# Reshaping a nanobody against a DUF2116 zinc-ribbon protein

The starting design is a 122-residue nanobody that lays its CDR3 loop across the strands and neighbouring loops of its target, a DUF2116 family Zn-ribbon domain-containing protein from Bacteroidota. All structures and changes in binding described here come from computation, not experiment.

Target: MEKVCKECGDKFAGRSDAKFCSDQCRSSFNNKENGYQSSYVRKINAVLRRNRKILSDLNTAEGTEVTASELGRKGFDFEFFTTTYTTPKGEMYQYCYDQGYIEKEPDVFVLVSMEDYD

Starting nanobody: QVQLVESGGGLVQPGGSLRLSCAASGFISSIYAMGWYRQAPGKQRELVARFYSNGFTYYADSVKGRFTISGDNAKNTVYLQMNSLKPEDTAVYYCNAREIIRGIISTVEDYWGQGTQVTVSS

In silico complex, binder last:
Amino acid sequence: MEKVCKECGDKFAGRSDAKFCSDQCRSSFNNKENGYQSSYVRKINAVLRRNRKILSDLNTAEGTEVTASELGRKGFDFEFFTTTYTTPKGEMYQYCYDQGYIEKEPDVFVLVSMEDYD
Amino acid sequence: QVQLVESGGGLVQPGGSLRLSCAASGFISSIYAMGWYRQAPGKQRELVARFYSNGFTYYADSVKGRFTISGDNAKNTVYLQMNSLKPEDTAVYYCNAREIIRGIISTVEDYWGQGTQVTVSS
Repeated sequence: MEKVCKECGDKFAGRSDAKFCSDQCRSSFNNKENGYQSSYVRKINAVLRRNRKILSDLNTAEGTEVTASELGRKGFDFEFFTTTYTTPKGEMYQYCYDQGYIEKEPDVFVLVSMEDYD
Repeated sequence: QVQLVESGGGLVQPGGSLRLSCAASGFISSIYAMGWYRQAPGKQRELVARFYSNGFTYYADSVKGRFTISGDNAKNTVYLQMNSLKPEDTAVYYCNAREIIRGIISTVEDYWGQGTQVTVSS
């Protein structure tokens, strides 16, 4: 059965389920797909890692408190975090990996960090 | 458990002064800050001043220059010197102690005293 390779477009004889004329074309096609997905994942990871670094750099002493302006001037993106935790009392924490924060009063963010995340 | 005992409230004329104190006892080794909040009738509780174990202080704009917070880390006690008192300062004043509870997920815990009334009226 004559088929068309998904990567190079050459005609080839193959089984009905064959998509590529060679292993080389299969690898090239898969690398392009993975490269696109990896680029998007890397972009999101970069934002998360930047957020984590900002929190870690600011958290120089136990009980460090910052404002939204201070975070914003460092380039912090409030839309990106890795997890949230809500206490039984309803207080919500956001964490970028092992570095977190909570707004305890209007525009007062207390910085926290997790144990044993390395 | 942390217990907080406030004292020093009372009735005072406008322009007068009061000194509040609050002593913490119990499991207090990880308290990093103590301070004062106040709540007037019909209003939300607000932070007035906070003293941090490293000596740093915070004051609400409404009390800057009139109130002074100080602490004695060895005694786990915080003091609020309130000068030039105004009728607007009338409220129940609550002592607060704050700690970070470390764990898989670390959290910020607040402990509260029962409150002491401050009334400023002519």

Numbering is sequential along each chain, not an antibody scheme. The binder's Arg50 and Arg98 form salt bridges with target Glu65 and Glu105, while its Tyr32 rests on target Glu62 and Gly63. Further along CDR3, binder residues 105 to 108 cover a largely hydrophobic patch that includes target Tyr85, Tyr93 and Tyr95. Each round makes one or more swaps in the template, meaning the best nanobody so far.

1. Arginine 98 to lysine, in CDR3, is expected to hurt binding. Lysine keeps the charge but loses the salt bridges to target Glu65 and Glu105, and still sits near the like-charged target Lys104. Arginine's broad guanidinium group is probably better at spanning the acids.

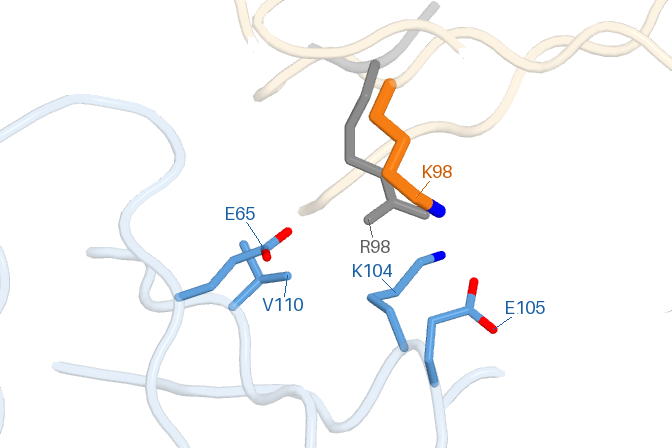
Arginine 98 to lysine near target Glu65, Lys104 and Glu105, with the old side chain gray, the new one orange and target residues blue. Throughout, dashed lines are the polar contacts of just the one model drawn; only those that persist from model to model count as bonds in the text.

2. Tyrosine 32 to histidine, in CDR1, ranks far worse. The tyrosine lies against target Glu62 and Gly63, whereas the histidine variant has no reliable modelled pose. That leaves the cause unclear.

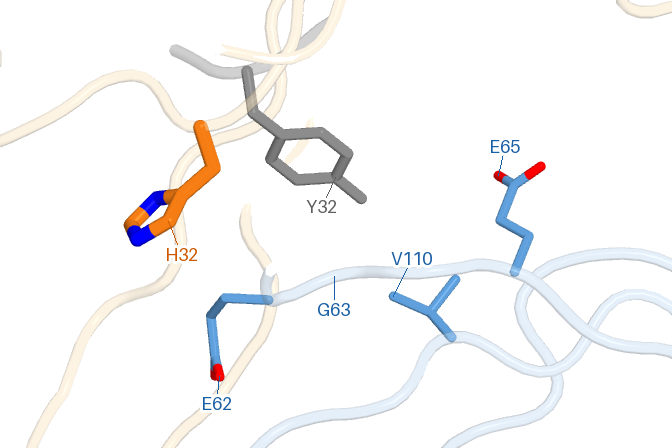
Tyrosine 32 to histidine, with target Glu62, Gly63 and Glu65.

3. Together, tyrosine 32 to isoleucine, arginine 98 to glycine and isoleucine 105 to lysine are predicted to diminish binding. Ile32 keeps only the contact with target Gly63, Gly98 gives up the salt bridges, and Lys105 still lies on target Tyr85, Tyr95 and Met114. The nanobody also shifts, breaking its Tyr37 hydrogen bond to target Glu105 and its Arg102 salt bridge to target Glu62. No single swap can be blamed.

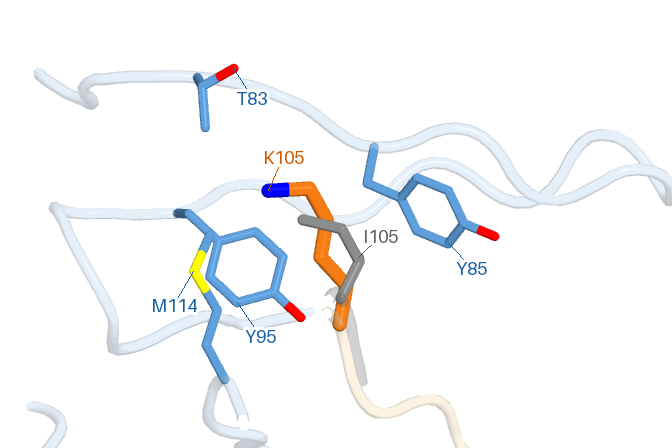
Isoleucine 105 to lysine, with target Tyr85, Tyr95 and Met114.

4. Arginine 50 to asparagine, in CDR2, is predicted to be very damaging. The salt bridges to target Glu65 and Glu105 give way to a complex that cannot be placed with confidence. A short, neutral amide is probably a poor substitute for a long cation facing these acids.

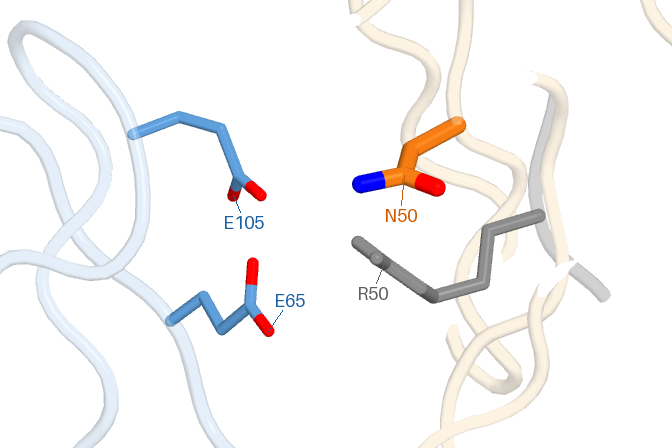
Arginine 50 to asparagine, with target Glu65 and Glu105.

5. Aspartate 110 to serine, late in CDR3, is expected to hurt badly. The aspartate pairs with target Lys104, though it also lies near the like-charged target Glu91. The serine variant finds no dependable pose, suggesting that the attraction matters more than the repulsion.

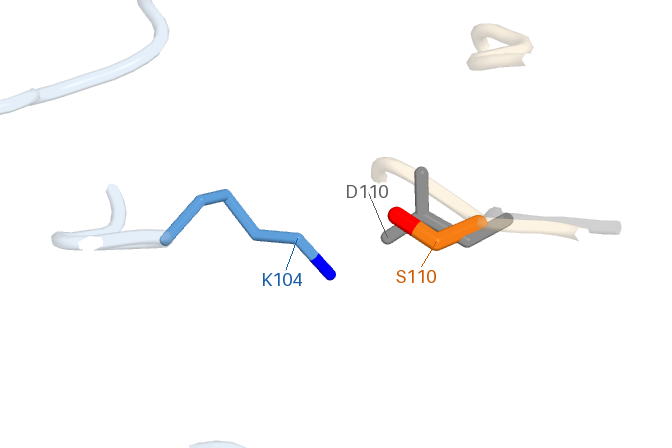
Aspartate 110 to serine, with target Lys104.

6. Combining arginine 102 to asparagine, valine 108 to asparagine and aspartate 110 to glutamate ranks far worse. In the template, Arg102 pairs with target Glu62, Val108 nestles against target Lys104 and Val110, and Asp110 pairs with that same lysine. The variant's placement is too uncertain to show which change matters.

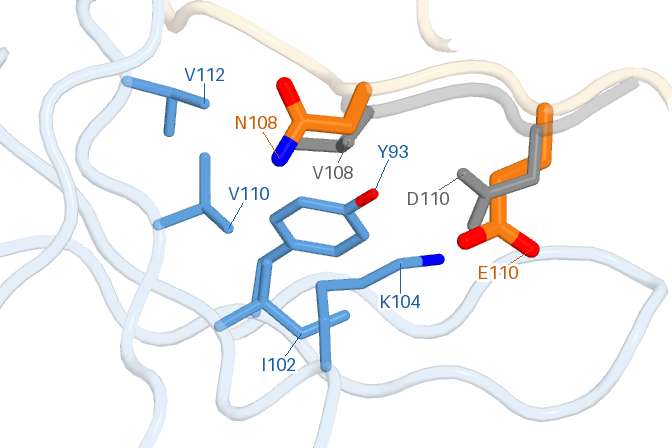
Valine 108 to asparagine and aspartate 110 to glutamate, laid onto the template's pose, with target Tyr93, Lys104 and Val110.

7. Valine 108 to lysine is predicted to diminish binding sharply. Valine fits against target Lys104 and Val110 while its backbone hydrogen-bonds to target Tyr93, but no credible pose emerges with lysine. A long cation may suit neither the hydrophobic surface nor the positive neighbour.

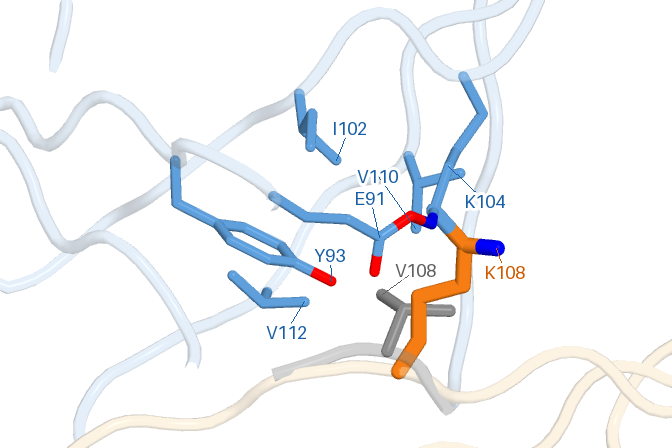
Valine 108 to lysine, with target Tyr93, Lys104 and Val110.

8. Tyrosine 32 to aspartate is predicted to be tolerated, ranking about level with the template, which stays. Aspartate only grazes target Glu62, and the contacts around it rearrange. The binder's Tyr37 moves its hydrogen bond from target Glu105 to Glu65, and binder Arg45 replaces Arg50 in pairing with Glu105. This may compensate for the missing ring, but does not explain why histidine fares so differently.

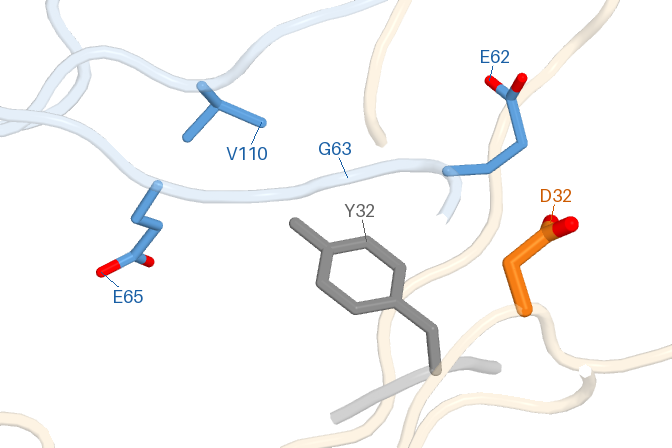
Tyrosine 32 to aspartate, with target Glu62, Gly63 and Glu65.

9. Serine 30 to lysine, isoleucine 100 to tyrosine and valine 108 to tryptophan are together expected to hurt greatly. Beforehand, Ser30 brushes target Glu62 and Ile100 rests on it. Afterwards there is no trustworthy pose. All the new side chains are bigger, so crowding is plausible, particularly at the site Val108 fills, but the effects cannot be separated.

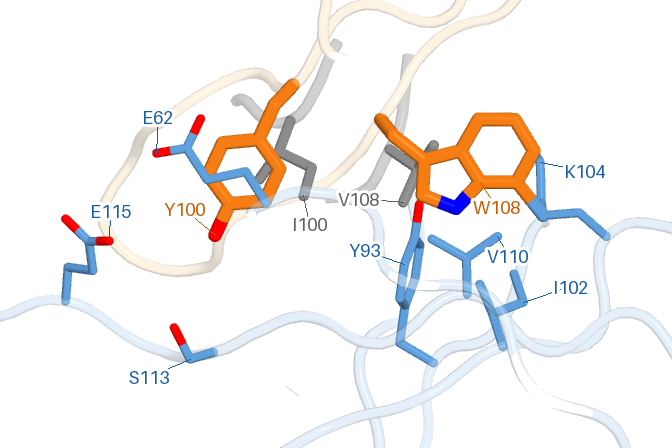
Valine 108 to tryptophan and isoleucine 100 to tyrosine, with target Glu62, Tyr93, Lys104 and Val110.

10. Isoleucine 105 to tyrosine, in mid-CDR3, is predicted to boost binding. The ring keeps the contacts with target Tyr85, Tyr95 and Met114 and also reaches target Thr83. A broad aromatic face likely covers this tyrosine-rich patch more fully. This variant becomes the template.

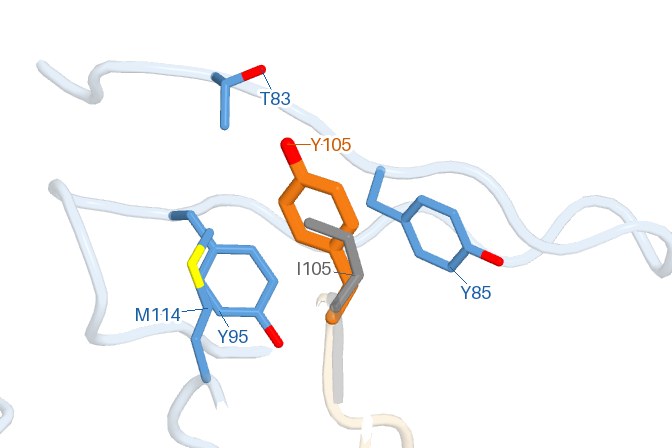
Isoleucine 105 to tyrosine, with target Thr83, Tyr85, Tyr95 and Met114.

11. Arginine 98 to serine ranks far worse. Serine makes no lasting contact with the target, so the salt bridges to Glu65 and Glu105 disappear, as does a hydrogen bond from binder Tyr32 to target Glu65. Taken with the lysine result, this suggests that the position needs arginine's shape as well as its charge.

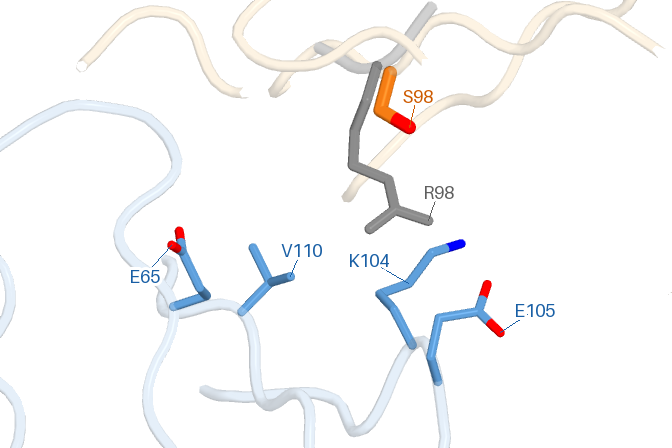
Arginine 98 to serine, with target Glu65, Lys104 and Glu105.

12. Isoleucine 104 to arginine, in CDR3, is expected to help. Isoleucine only skims target Met114 and Glu115, while the arginine makes a backbone-to-backbone hydrogen bond with Glu115. Binder Tyr32 and Ile100 gain contacts with target Glu65 and Gly63 respectively, though Tyr105 leaves target Thr83. A positive charge may suit this acidic end of the target, but no new salt bridge appears. The swap joins the template.

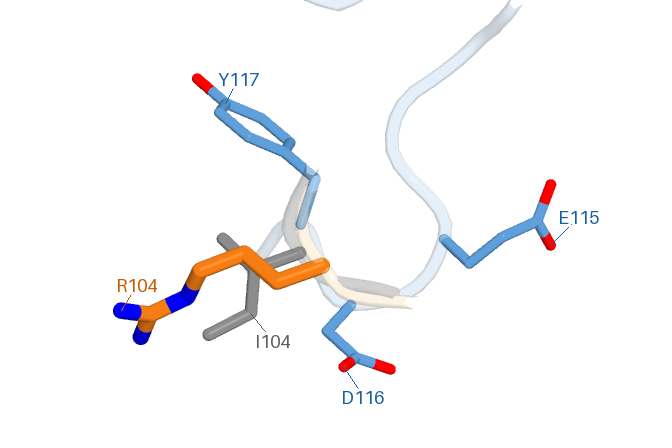
Isoleucine 104 to arginine, with target Glu115, Asp116 and Tyr117.

13. Glutamate 99 to leucine, isoleucine 100 to leucine and threonine 107 to serine, all in CDR3, are predicted to be damaging as a set. Position 99 has no stable target contact either way. Leu100 holds target Glu62 but loses Gly63, and Ser107 holds target Tyr93 but loses Tyr85. Thinner packing could contribute, although binder Tyr32 and Tyr105 pick up contacts elsewhere.

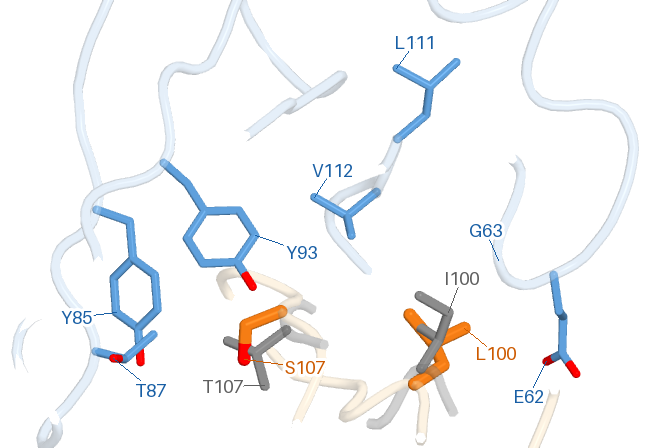
Isoleucine 100 to leucine and threonine 107 to serine, with target Glu62, Gly63, Tyr85 and Tyr93.

14. Isoleucine 100 to leucine alone is expected to make little difference. The contact with target Gly63 again goes, while binder Ser106 gains a backbone hydrogen bond with target Ser113. Either isomer seems adequate against target Glu62, so this swap alone does not account for the previous round. The template keeps isoleucine.

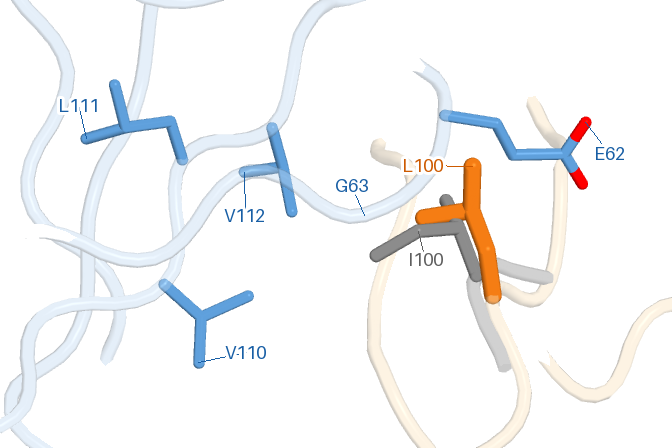
Isoleucine 100 to leucine, with target Glu62 and Gly63.

15. Tyrosine 52 to glutamine, isoleucine 100 to leucine and threonine 107 to serine are jointly predicted to be advantageous. In CDR2, Tyr52 packs against and hydrogen-bonds to target Glu65, whereas Gln52 bonds to the backbone of target Gly63 and Glu65. Binder Phe56 settles onto target Glu65 and Val66, and binder Arg50 leans on Glu65 while releasing Glu105. Leu100 and Ser107 shed the same contacts as in round 13. A closer CDR2 fit may explain the gain, but glutamine is not tested alone. All three swaps enter the template.

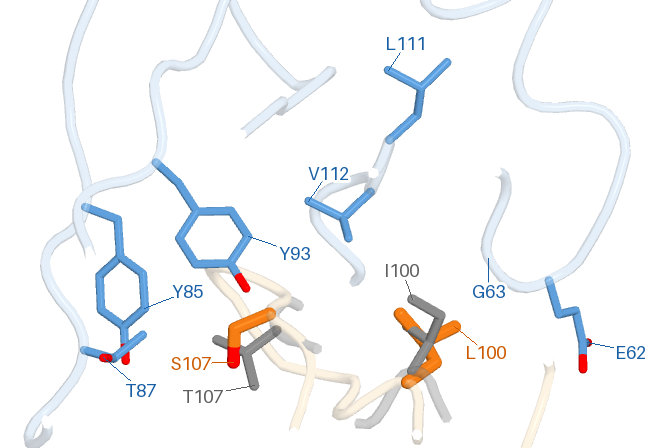
Isoleucine 100 to leucine and threonine 107 to serine, with target Glu62, Gly63, Tyr85 and Tyr93.

16. Valine 108 to serine ranks worse. Serine keeps the backbone bond to target Tyr93 and adds hydrogen bonds to Tyr93 and Lys104. However, the packing on target Lys104 and Val110 is lost, along with binder Tyr32's hydrogen bond to target Glu65. A snug hydrophobic fit seems to be worth more here than extra polar contacts.

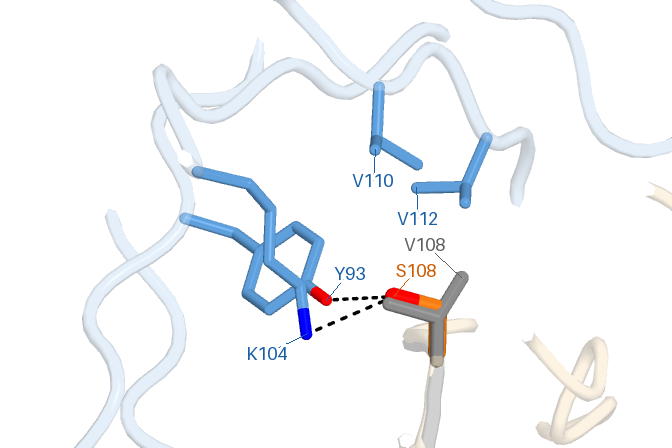
Valine 108 to serine, with target Tyr93, Lys104 and Val110.

17. Arginine 50 to asparagine, phenylalanine 56 to histidine and glutamate 109 to glutamine are together predicted to diminish binding severely. Asn50 offers target Glu65 a hydrogen bond in place of a salt bridge. His56 no longer rests on target Glu65, Val66 and Thr67, and Gln109 gives up the salt bridge to target Lys89. The result agrees with round 4, but the other swaps may share the blame.

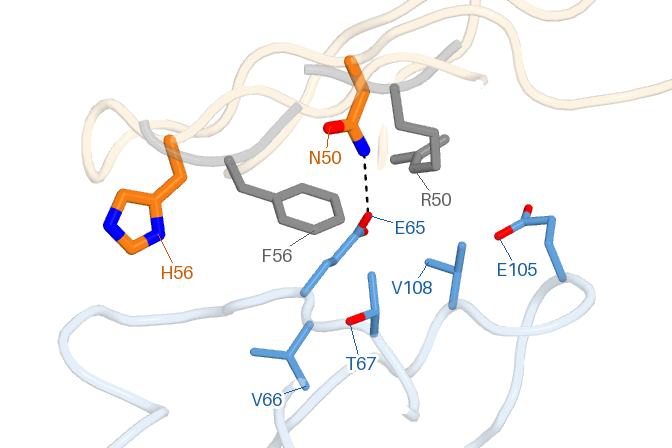
Arginine 50 to asparagine and phenylalanine 56 to histidine, with target Glu65, Val66, Thr67 and Glu105.

The best design overall is the template from round 15, carrying Gln52, Leu100, Arg104, Tyr105 and Ser107. It ranks far better than the start, and its predicted interface is confident. In that model, binder Arg104 rests against target Tyr117.

Final nanobody: QVQLVESGGGLVQPGGSLRLSCAASGFISSIYAMGWYRQAPGKQRELVARFQSNGFTYYADSVKGRFTISGDNAKNTVYLQMNSLKPEDTAVYYCNARELIRGRYSSVEDYWGQGTQVTVSS

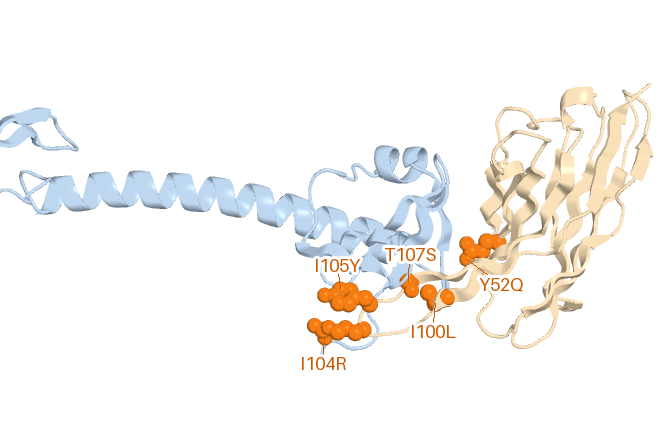
The final complex, with the target pale blue, the binder pale orange and side chains that differ from the start as orange spheres.

## What this target wants

The predictions favor charge matching at the core of the interface: binder Arg98 between target Glu65 and Glu105, Arg50 on target Glu65, and Asp110 against target Lys104. Neutral replacements at these positions fare poorly, and even lysine falls short at 98.

Along CDR3, they favor a compact hydrophobic valine at 108, an aromatic tyrosine at 105 over target Tyr85, Tyr95 and Met114, and arginine at 104 beside the target's acidic tail. Position 100 accepts isoleucine or leucine. In CDR2, glutamine at 52 reaching the target's backbone, with Phe56 packed nearby, is favored, though only as part of a combination.

Beyond losing the key charges, the predictions argue against lysine or serine at 108 and histidine at 32, even though aspartate is tolerated at the latter.